The target was MLP-like protein 423 from Arabidopsis thaliana.

Target sequence: MGLSGVLHVEVEVKSPAEKFWVALGDGINLFPKAFPNDYKTIQVLAGDGNAPGSIRLITYGEGSPLVKISAERIEAVDLENKSMSYSIIGGEMLEYYKTFKGTITVIPKDGGSLLKWSGEFEKTAHEIDDPHVIKDFAVKNFKEIDEYLLKQTSA

Starting nanobody, numbered sequentially along its chain: EVQLVESGGGLVQPGGSLRLSCAASRFTFRKYRMYWVRQAPGKGLEWVSEIITIIDETKYPDSVKGRFTISRDNAKNTLYLQMNSLRPEDTAVYYCAAAEAGIDASPNLDLLLYRGQGTLVTVSS

The two are predicted to dock like this:
């Protein structure tokens, strides 16, 4: 019917929400260092890289099932509710999706945190699959961040 | 090895137009900021246009804004500079150049990674 849609996923993790949120906020530095198979580099094209309006250039690693590079704009950051959103504004993914906006929210829970991710999209054509590969990559990243954070605490 | 080869220069009357081309090989434009820079006789290098290719954003100094347009054709791996309303002070050797996508080389052209051999534009009556 329509070309637009939304994907949702929730992931339970063991790390406290404050630690998880801080790690997400340091993603430009942390992700290529800690997860080089997924992220080769993350560079700032505009702004400081973290505030709304900032643009990041992401070069993915060999383990990524996605495209090789993308440009992403930070759309919103809500420090109080530990939520942020970003849009894909450049790269090969735009051949498949006219728009894509991801939102991550970190919610405190007993024994850890609940990560909510959503992806809002509009396809370029009806035969294009929904972006489950992007959703699955996000889930993988959340689990890897959690493992990284737990190792830092236990050591 | 990355190669950038400029063409399209020549002699043109003031007020005229020229279109420069830059053929690129052995690299993908989307990984770079692409530039046109020029060097007038007896002067240093000056940037005259920039494109951040992955997001199609362009930038120009005031001296050429409204007269020059940078563009590209990804299928042909070719960069262009359309120059309109040319003036004698636009006389220069024009170079196609590249910097890493995350590096704005316009305030410091030493940050350019690659530069071609250049093409001469002479604006004279």

All structures and effects described here were computed, and none was confirmed by experiment.

## Step 1: A101M

The CDR3 mutation A101M was expected to reduce affinity relative to the parent sequence, meaning the best design so far. The binder's Ala101 had only grazed target Leu45 and Leu57. With methionine there, the nanobody could not be placed reliably, which may mean that a longer side chain lacked room. The mutation was dropped.

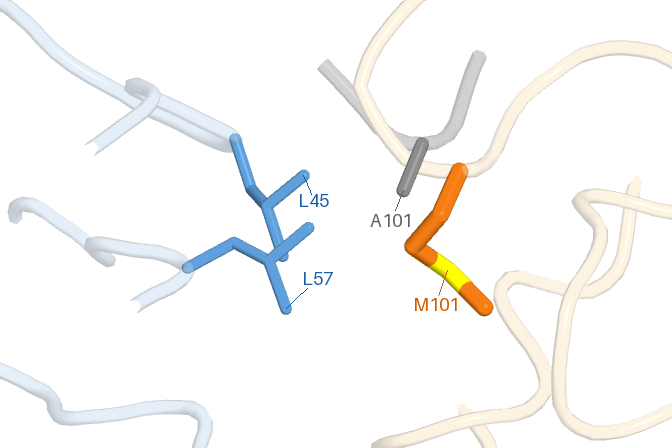
A101M with target Leu45 and Leu57, showing the old side chain in gray, the new one in orange and target residues in blue. In every panel, a dashed line is a polar contact in that particular model; the text counts only contacts that most of the models share.

## Step 2: R30M+I54Y+A101I

Together, R30M+I54Y+A101I greatly reduced predicted affinity and were discarded. In the parent sequence, Arg30 of CDR1 rested against target Ile69, while Ile54 of CDR2 nestled among target Leu57, Ile69, Ser70, Ala71, Gly90 and Gly91. The mutant had no dependable binding geometry. Crowding at position 54 or 101 was plausible, but the three effects could not be separated.

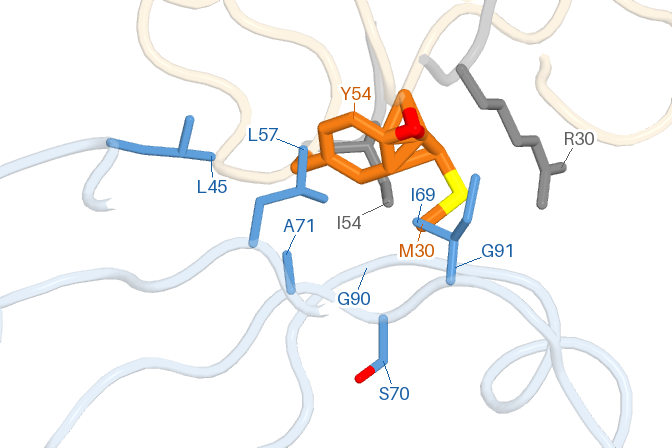
I54Y and R30M with target residues including Leu57, Ile69 and Gly90.

## Step 3: R30S

R30S was expected to leave affinity about unchanged, so the parent sequence stayed. Where arginine had packed against target Ile69, the shorter serine merely brushed Ile69 and Leu57. That packing apparently contributed little in this background.

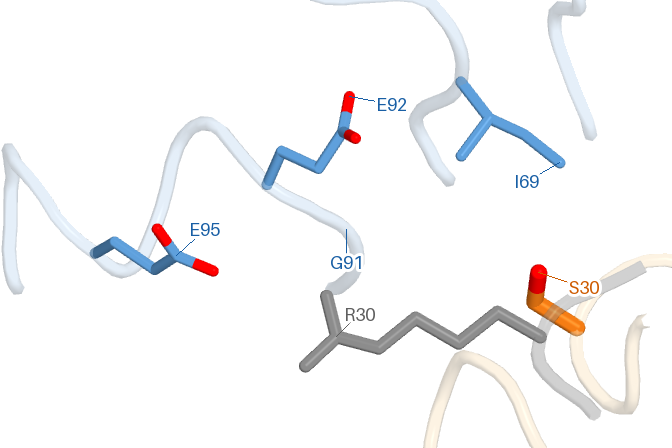
R30S with target Ile69, Gly91, Glu92 and Glu95.

## Step 4: F29S+R30L+D56N

For F29S+R30L+D56N, the prediction was reduced affinity, and the set was rejected. Of the binder residues replaced, only Arg30 had a steady partner, target Ile69; Phe29 in CDR1 and Asp56 in CDR2 had none. The new complex was too uncertain to reveal which mutation mattered.

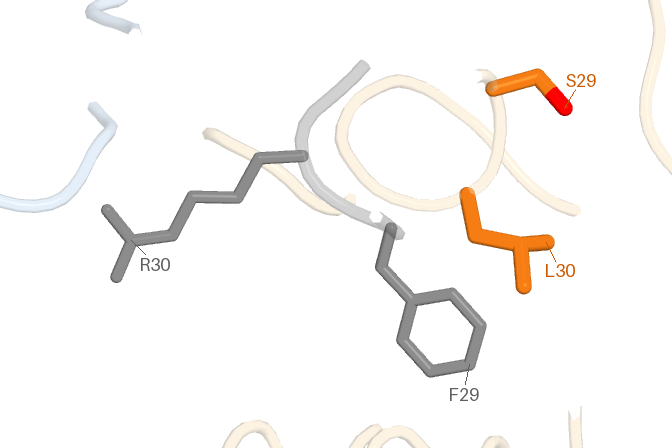
R30L and F29S, with no target residue near enough to draw.

## Step 5: I54W

I54W was expected to reduce affinity sharply and was not kept. The binder's isoleucine had fitted against the aliphatic side chains of target Leu57, Ile69 and Ala71 and the backbone at Gly90 and Gly91. Tryptophan gave no trustworthy placement. Although also hydrophobic, its broad, rigid ring probably did not match this surface.

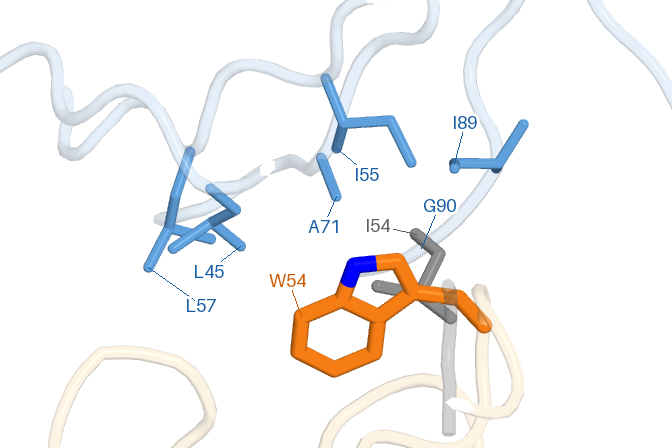
I54W with target Leu45, Ile55, Leu57, Ala71, Ile89 and Gly90.

## Step 6: I52Y

A large reduction in predicted affinity followed the CDR2 mutation I52Y, so isoleucine stayed. Binder Ile52 had made a nonpolar contact with target Leu45, whereas the tyrosine variant had no well-defined position on the target. The ring's bulk or its polar hydroxyl may have been hard to accommodate.

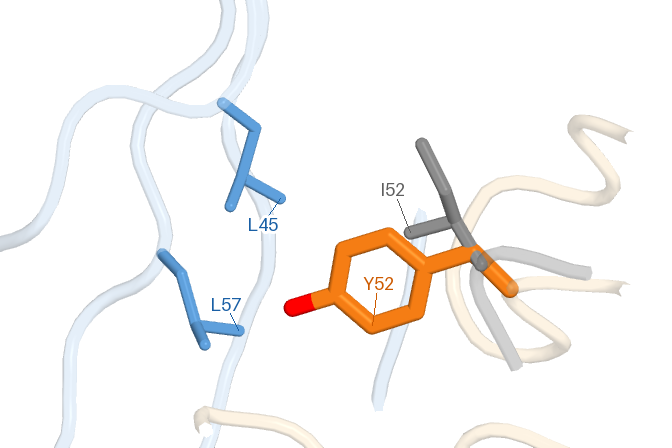
I52Y with target Leu45 and Leu57.

## Step 7: I54T

With I54T, affinity was expected to fall steeply, and the parent sequence was retained. No credible arrangement replaced the packing around target Leu57 and Ile69. Threonine is branched like isoleucine, but it is smaller and carries a hydroxyl that is costly to bury without a partner. Taken with I54W, this suggested that the site needed both a suitable shape and a nonpolar surface.

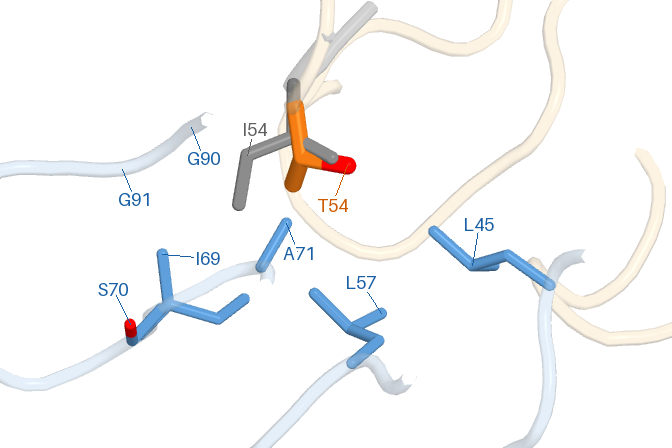
I54T with target residues including Leu57, Ile69, Ala71 and Gly91.

## Step 8: I55Q

The CDR2 mutation I55Q was expected to reduce affinity and was set aside. The binder's Ile55 had leaned on target Ile89, while the glutamine's contacts could not be established. A polar amide was presumably a poor substitute in a contact between two hydrocarbon side chains.

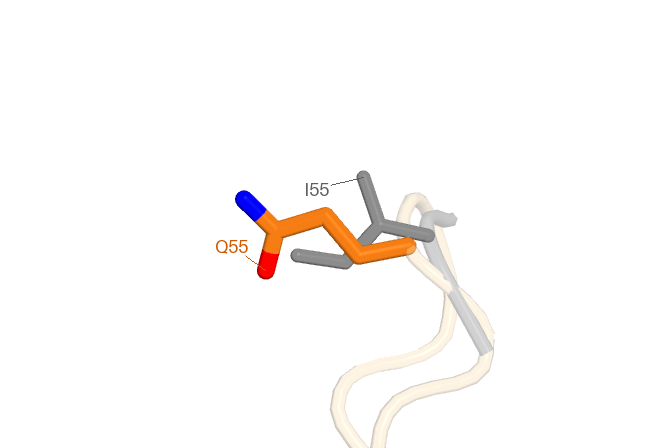
I55Q, with no target residue within drawing distance.

## Step 9: I54Y+A101M+G102M

Combining I54Y+A101M+G102M reduced predicted affinity, and none was carried forward. Besides altering the well-packed Ile54, the set enlarged two small CDR3 residues: Ala101, near target Leu45 and Leu57, and Gly102, which skimmed target Gln43, Val44 and Leu45. The resulting binding mode was uncertain. Added bulk was a possible cause, though only A101M had been tested alone.

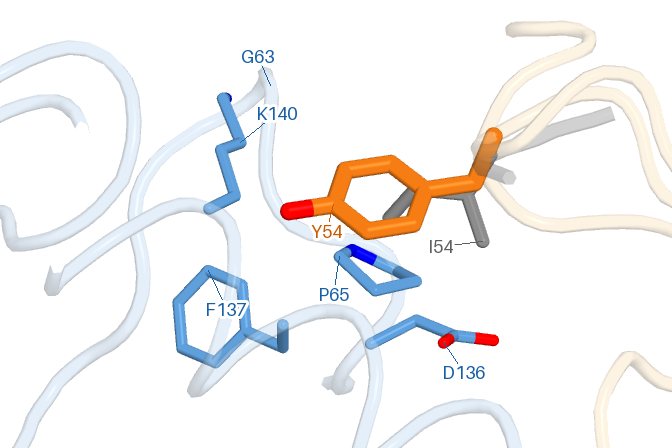
I54Y, with the parent superimposed on the new pose and target Gly63, Pro65, Asp136, Phe137 and Lys140 drawn.

## Step 10: A101K

A101K was expected to reduce affinity greatly, so alanine remained. Its light contact with target Leu45 and Leu57 gave way to an unresolved interface. Lysine and methionine are both long, so limited space could explain both results, and placing a charge beside two leucines may account for the larger loss with lysine.

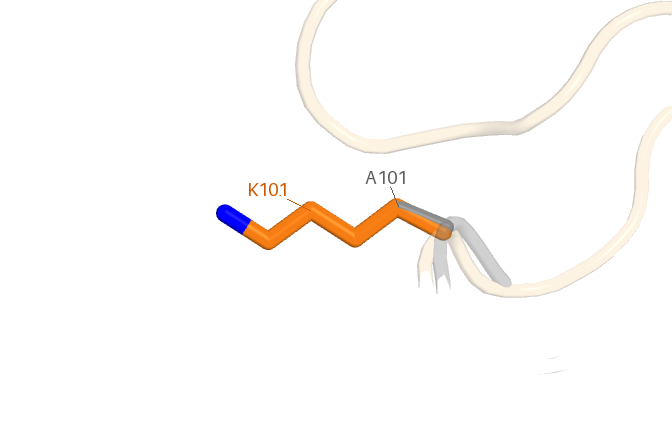
A101K, with no target residue close enough to show.

## Step 11: T28D

The CDR1 mutation T28D was expected to enhance affinity greatly, and this variant became the parent sequence. Neither threonine nor aspartate touched the target steadily, and the only contact change was that binder Ile54 stopped packing against target Ser70. The contacts did not explain the gain. An effect of the negative charge on loop shape or longer-range electrostatics remained a conjecture.

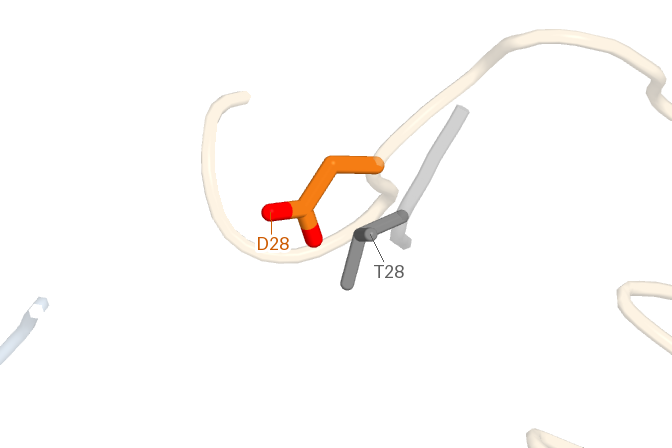
T28D, with no target residue near enough to draw.

## Step 12: F29S+P107D+L111N

Adding F29S+P107D+L111N slightly enhanced predicted affinity, and all three joined T28D in the parent sequence. Binder position 29 in CDR1 and positions 107 and 111 in CDR3 had no lasting target contact before or after. Each became more polar, but the contacts offered no explanation, and no single mutation could be credited.

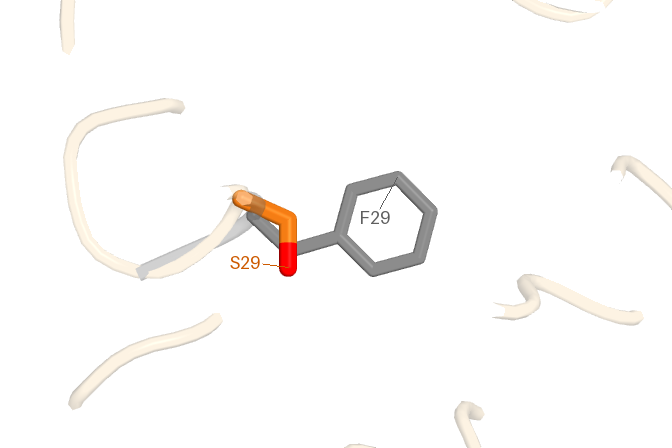
F29S, with no target residue within drawing distance.

## Step 13: K31Q+R33M+G102W

K31Q+R33M+G102W was expected to reduce affinity severely and was rejected. In CDR1, Lys31 had sat near the like charge of target Lys40, and Arg33 had hydrogen-bonded to the backbone of target Leu45. The mutant could not be positioned with confidence. Methionine cannot donate that bond, and tryptophan at 102 might have crowded target Gln43 to Leu45, so either could have outweighed any relief of charge repulsion.

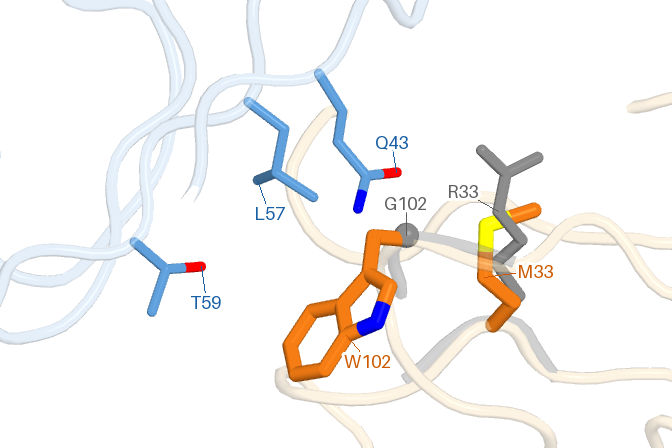
G102W and R33M with target Gln43, Leu57 and Thr59.

## Step 14: R33V+I54Y+E100S

Much lower affinity was predicted for R33V+I54Y+E100S, leaving the parent sequence unchanged. These mutations removed the arginine that bonded to the backbone of target Leu45, put a ring in place of Ile54, and shortened Glu100, a CDR3 residue in glancing contact with target Gln43. No reliable complex emerged. The first two seemed the likelier causes, but neither was isolated.

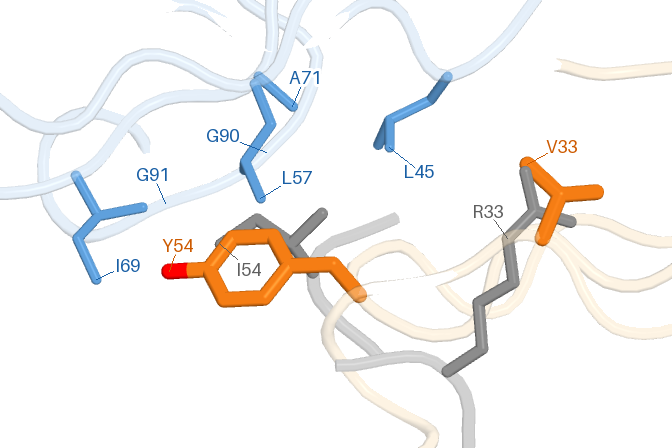
I54Y and R33V with target residues including Leu45, Leu57 and Ile69.

## Step 15: R30N

R30N was expected to reduce affinity and was not adopted. In the current parent sequence, Arg30 both packed against target Ile69 and formed a salt bridge with target Glu92. Asparagine kept the packing but lost the bridge. Contacts gained by binder Lys31, Ile52 and Ile54, with target Ile69, Leu45 and Ser70 respectively, did not compensate. The starting design had lacked this bridge, which may be why R30S was tolerated there.

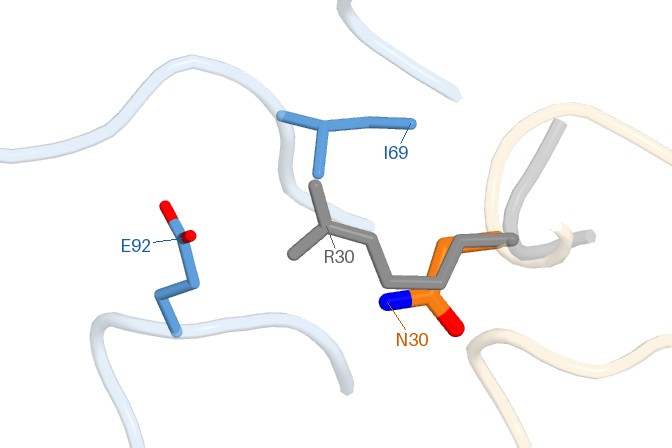
R30N with target Ile69 and Glu92.

## Step 16: R30I

Predicted affinity was reduced by R30I, so arginine stayed. Isoleucine made only faint contact with target Ile69 and could not pair with Glu92, although the same additional contacts appeared elsewhere as with asparagine. A polar and a nonpolar replacement had now both fallen short, pointing to arginine's charge and reach as the useful features.

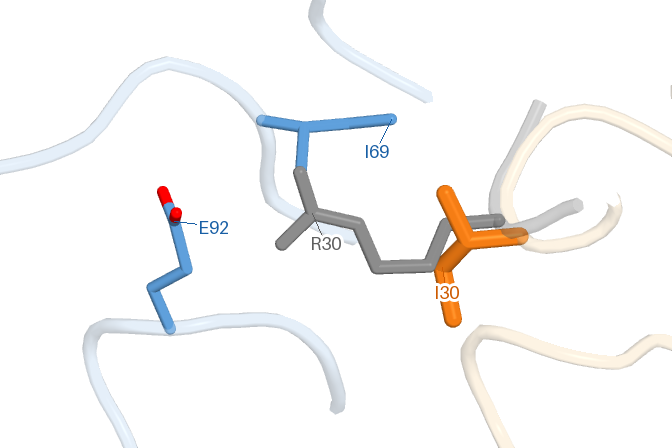
R30I with target Ile69 and Glu92.

## Step 17: K31L

K31L was expected to enhance affinity slightly and was kept. Lysine had held a positive charge near target Lys40, whereas leucine packed against target Ile69. The backbone of binder Gly102 also gained a hydrogen bond to target Gln43. Trading repulsion for a nonpolar contact plausibly helped, as may the new bond.

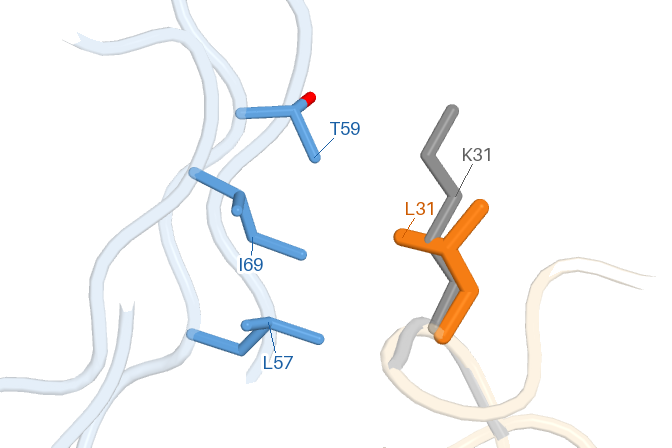
K31L with target Leu57, Thr59 and Ile69.

## The resulting design and the target's preferences

The best design overall carried T28D+F29S+K31L+P107D+L111N. Its expected affinity was far higher than that of the starting nanobody, and its interface was predicted with moderate confidence.

Final sequence: EVQLVESGGGLVQPGGSLRLSCAASRFDSRLYRMYWVRQAPGKGLEWVSEIITIIDETKYPDSVKGRFTISRDNAKNTLYLQMNSLRPEDTAVYYCAAAEAGIDASDNLDNLLYRGQGTLVTVSS

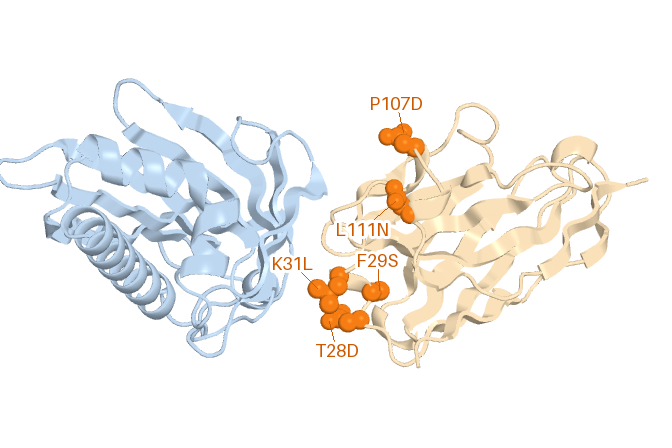
The whole final complex, with the target in pale blue, the binder in pale orange and side chains that differ from the start as orange spheres.

The predictions favored aliphatic side chains against the target's largely nonpolar strands. Binder Ile54 was central, lying against target Leu57, Ile69, Ala71, Gly90 and Gly91. Binder Ile55 met the target's own Ile55 and Ile89, and binder Leu31 covered target Ile69. Polar contacts completed the site: a long, positive Arg30 reached target Glu92, Arg33 donated a hydrogen bond to the backbone of target Leu45, and the Gly102 backbone bonded to target Gln43. Arg33 and Gly102 were never changed alone, so their individual importance was less certain. Aspartate at binder position 28 was strongly favored despite having no steady contact.

The predictions argued against tryptophan or threonine at binder position 54, tyrosine in place of Ile52, glutamine at 55, long side chains in place of Ala101, and an uncharged residue at 30 once the salt bridge had formed. Overall, they favored medium-sized nonpolar residues in CDR2, small residues where CDR3 approached the target, and a positive charge facing target Glu92.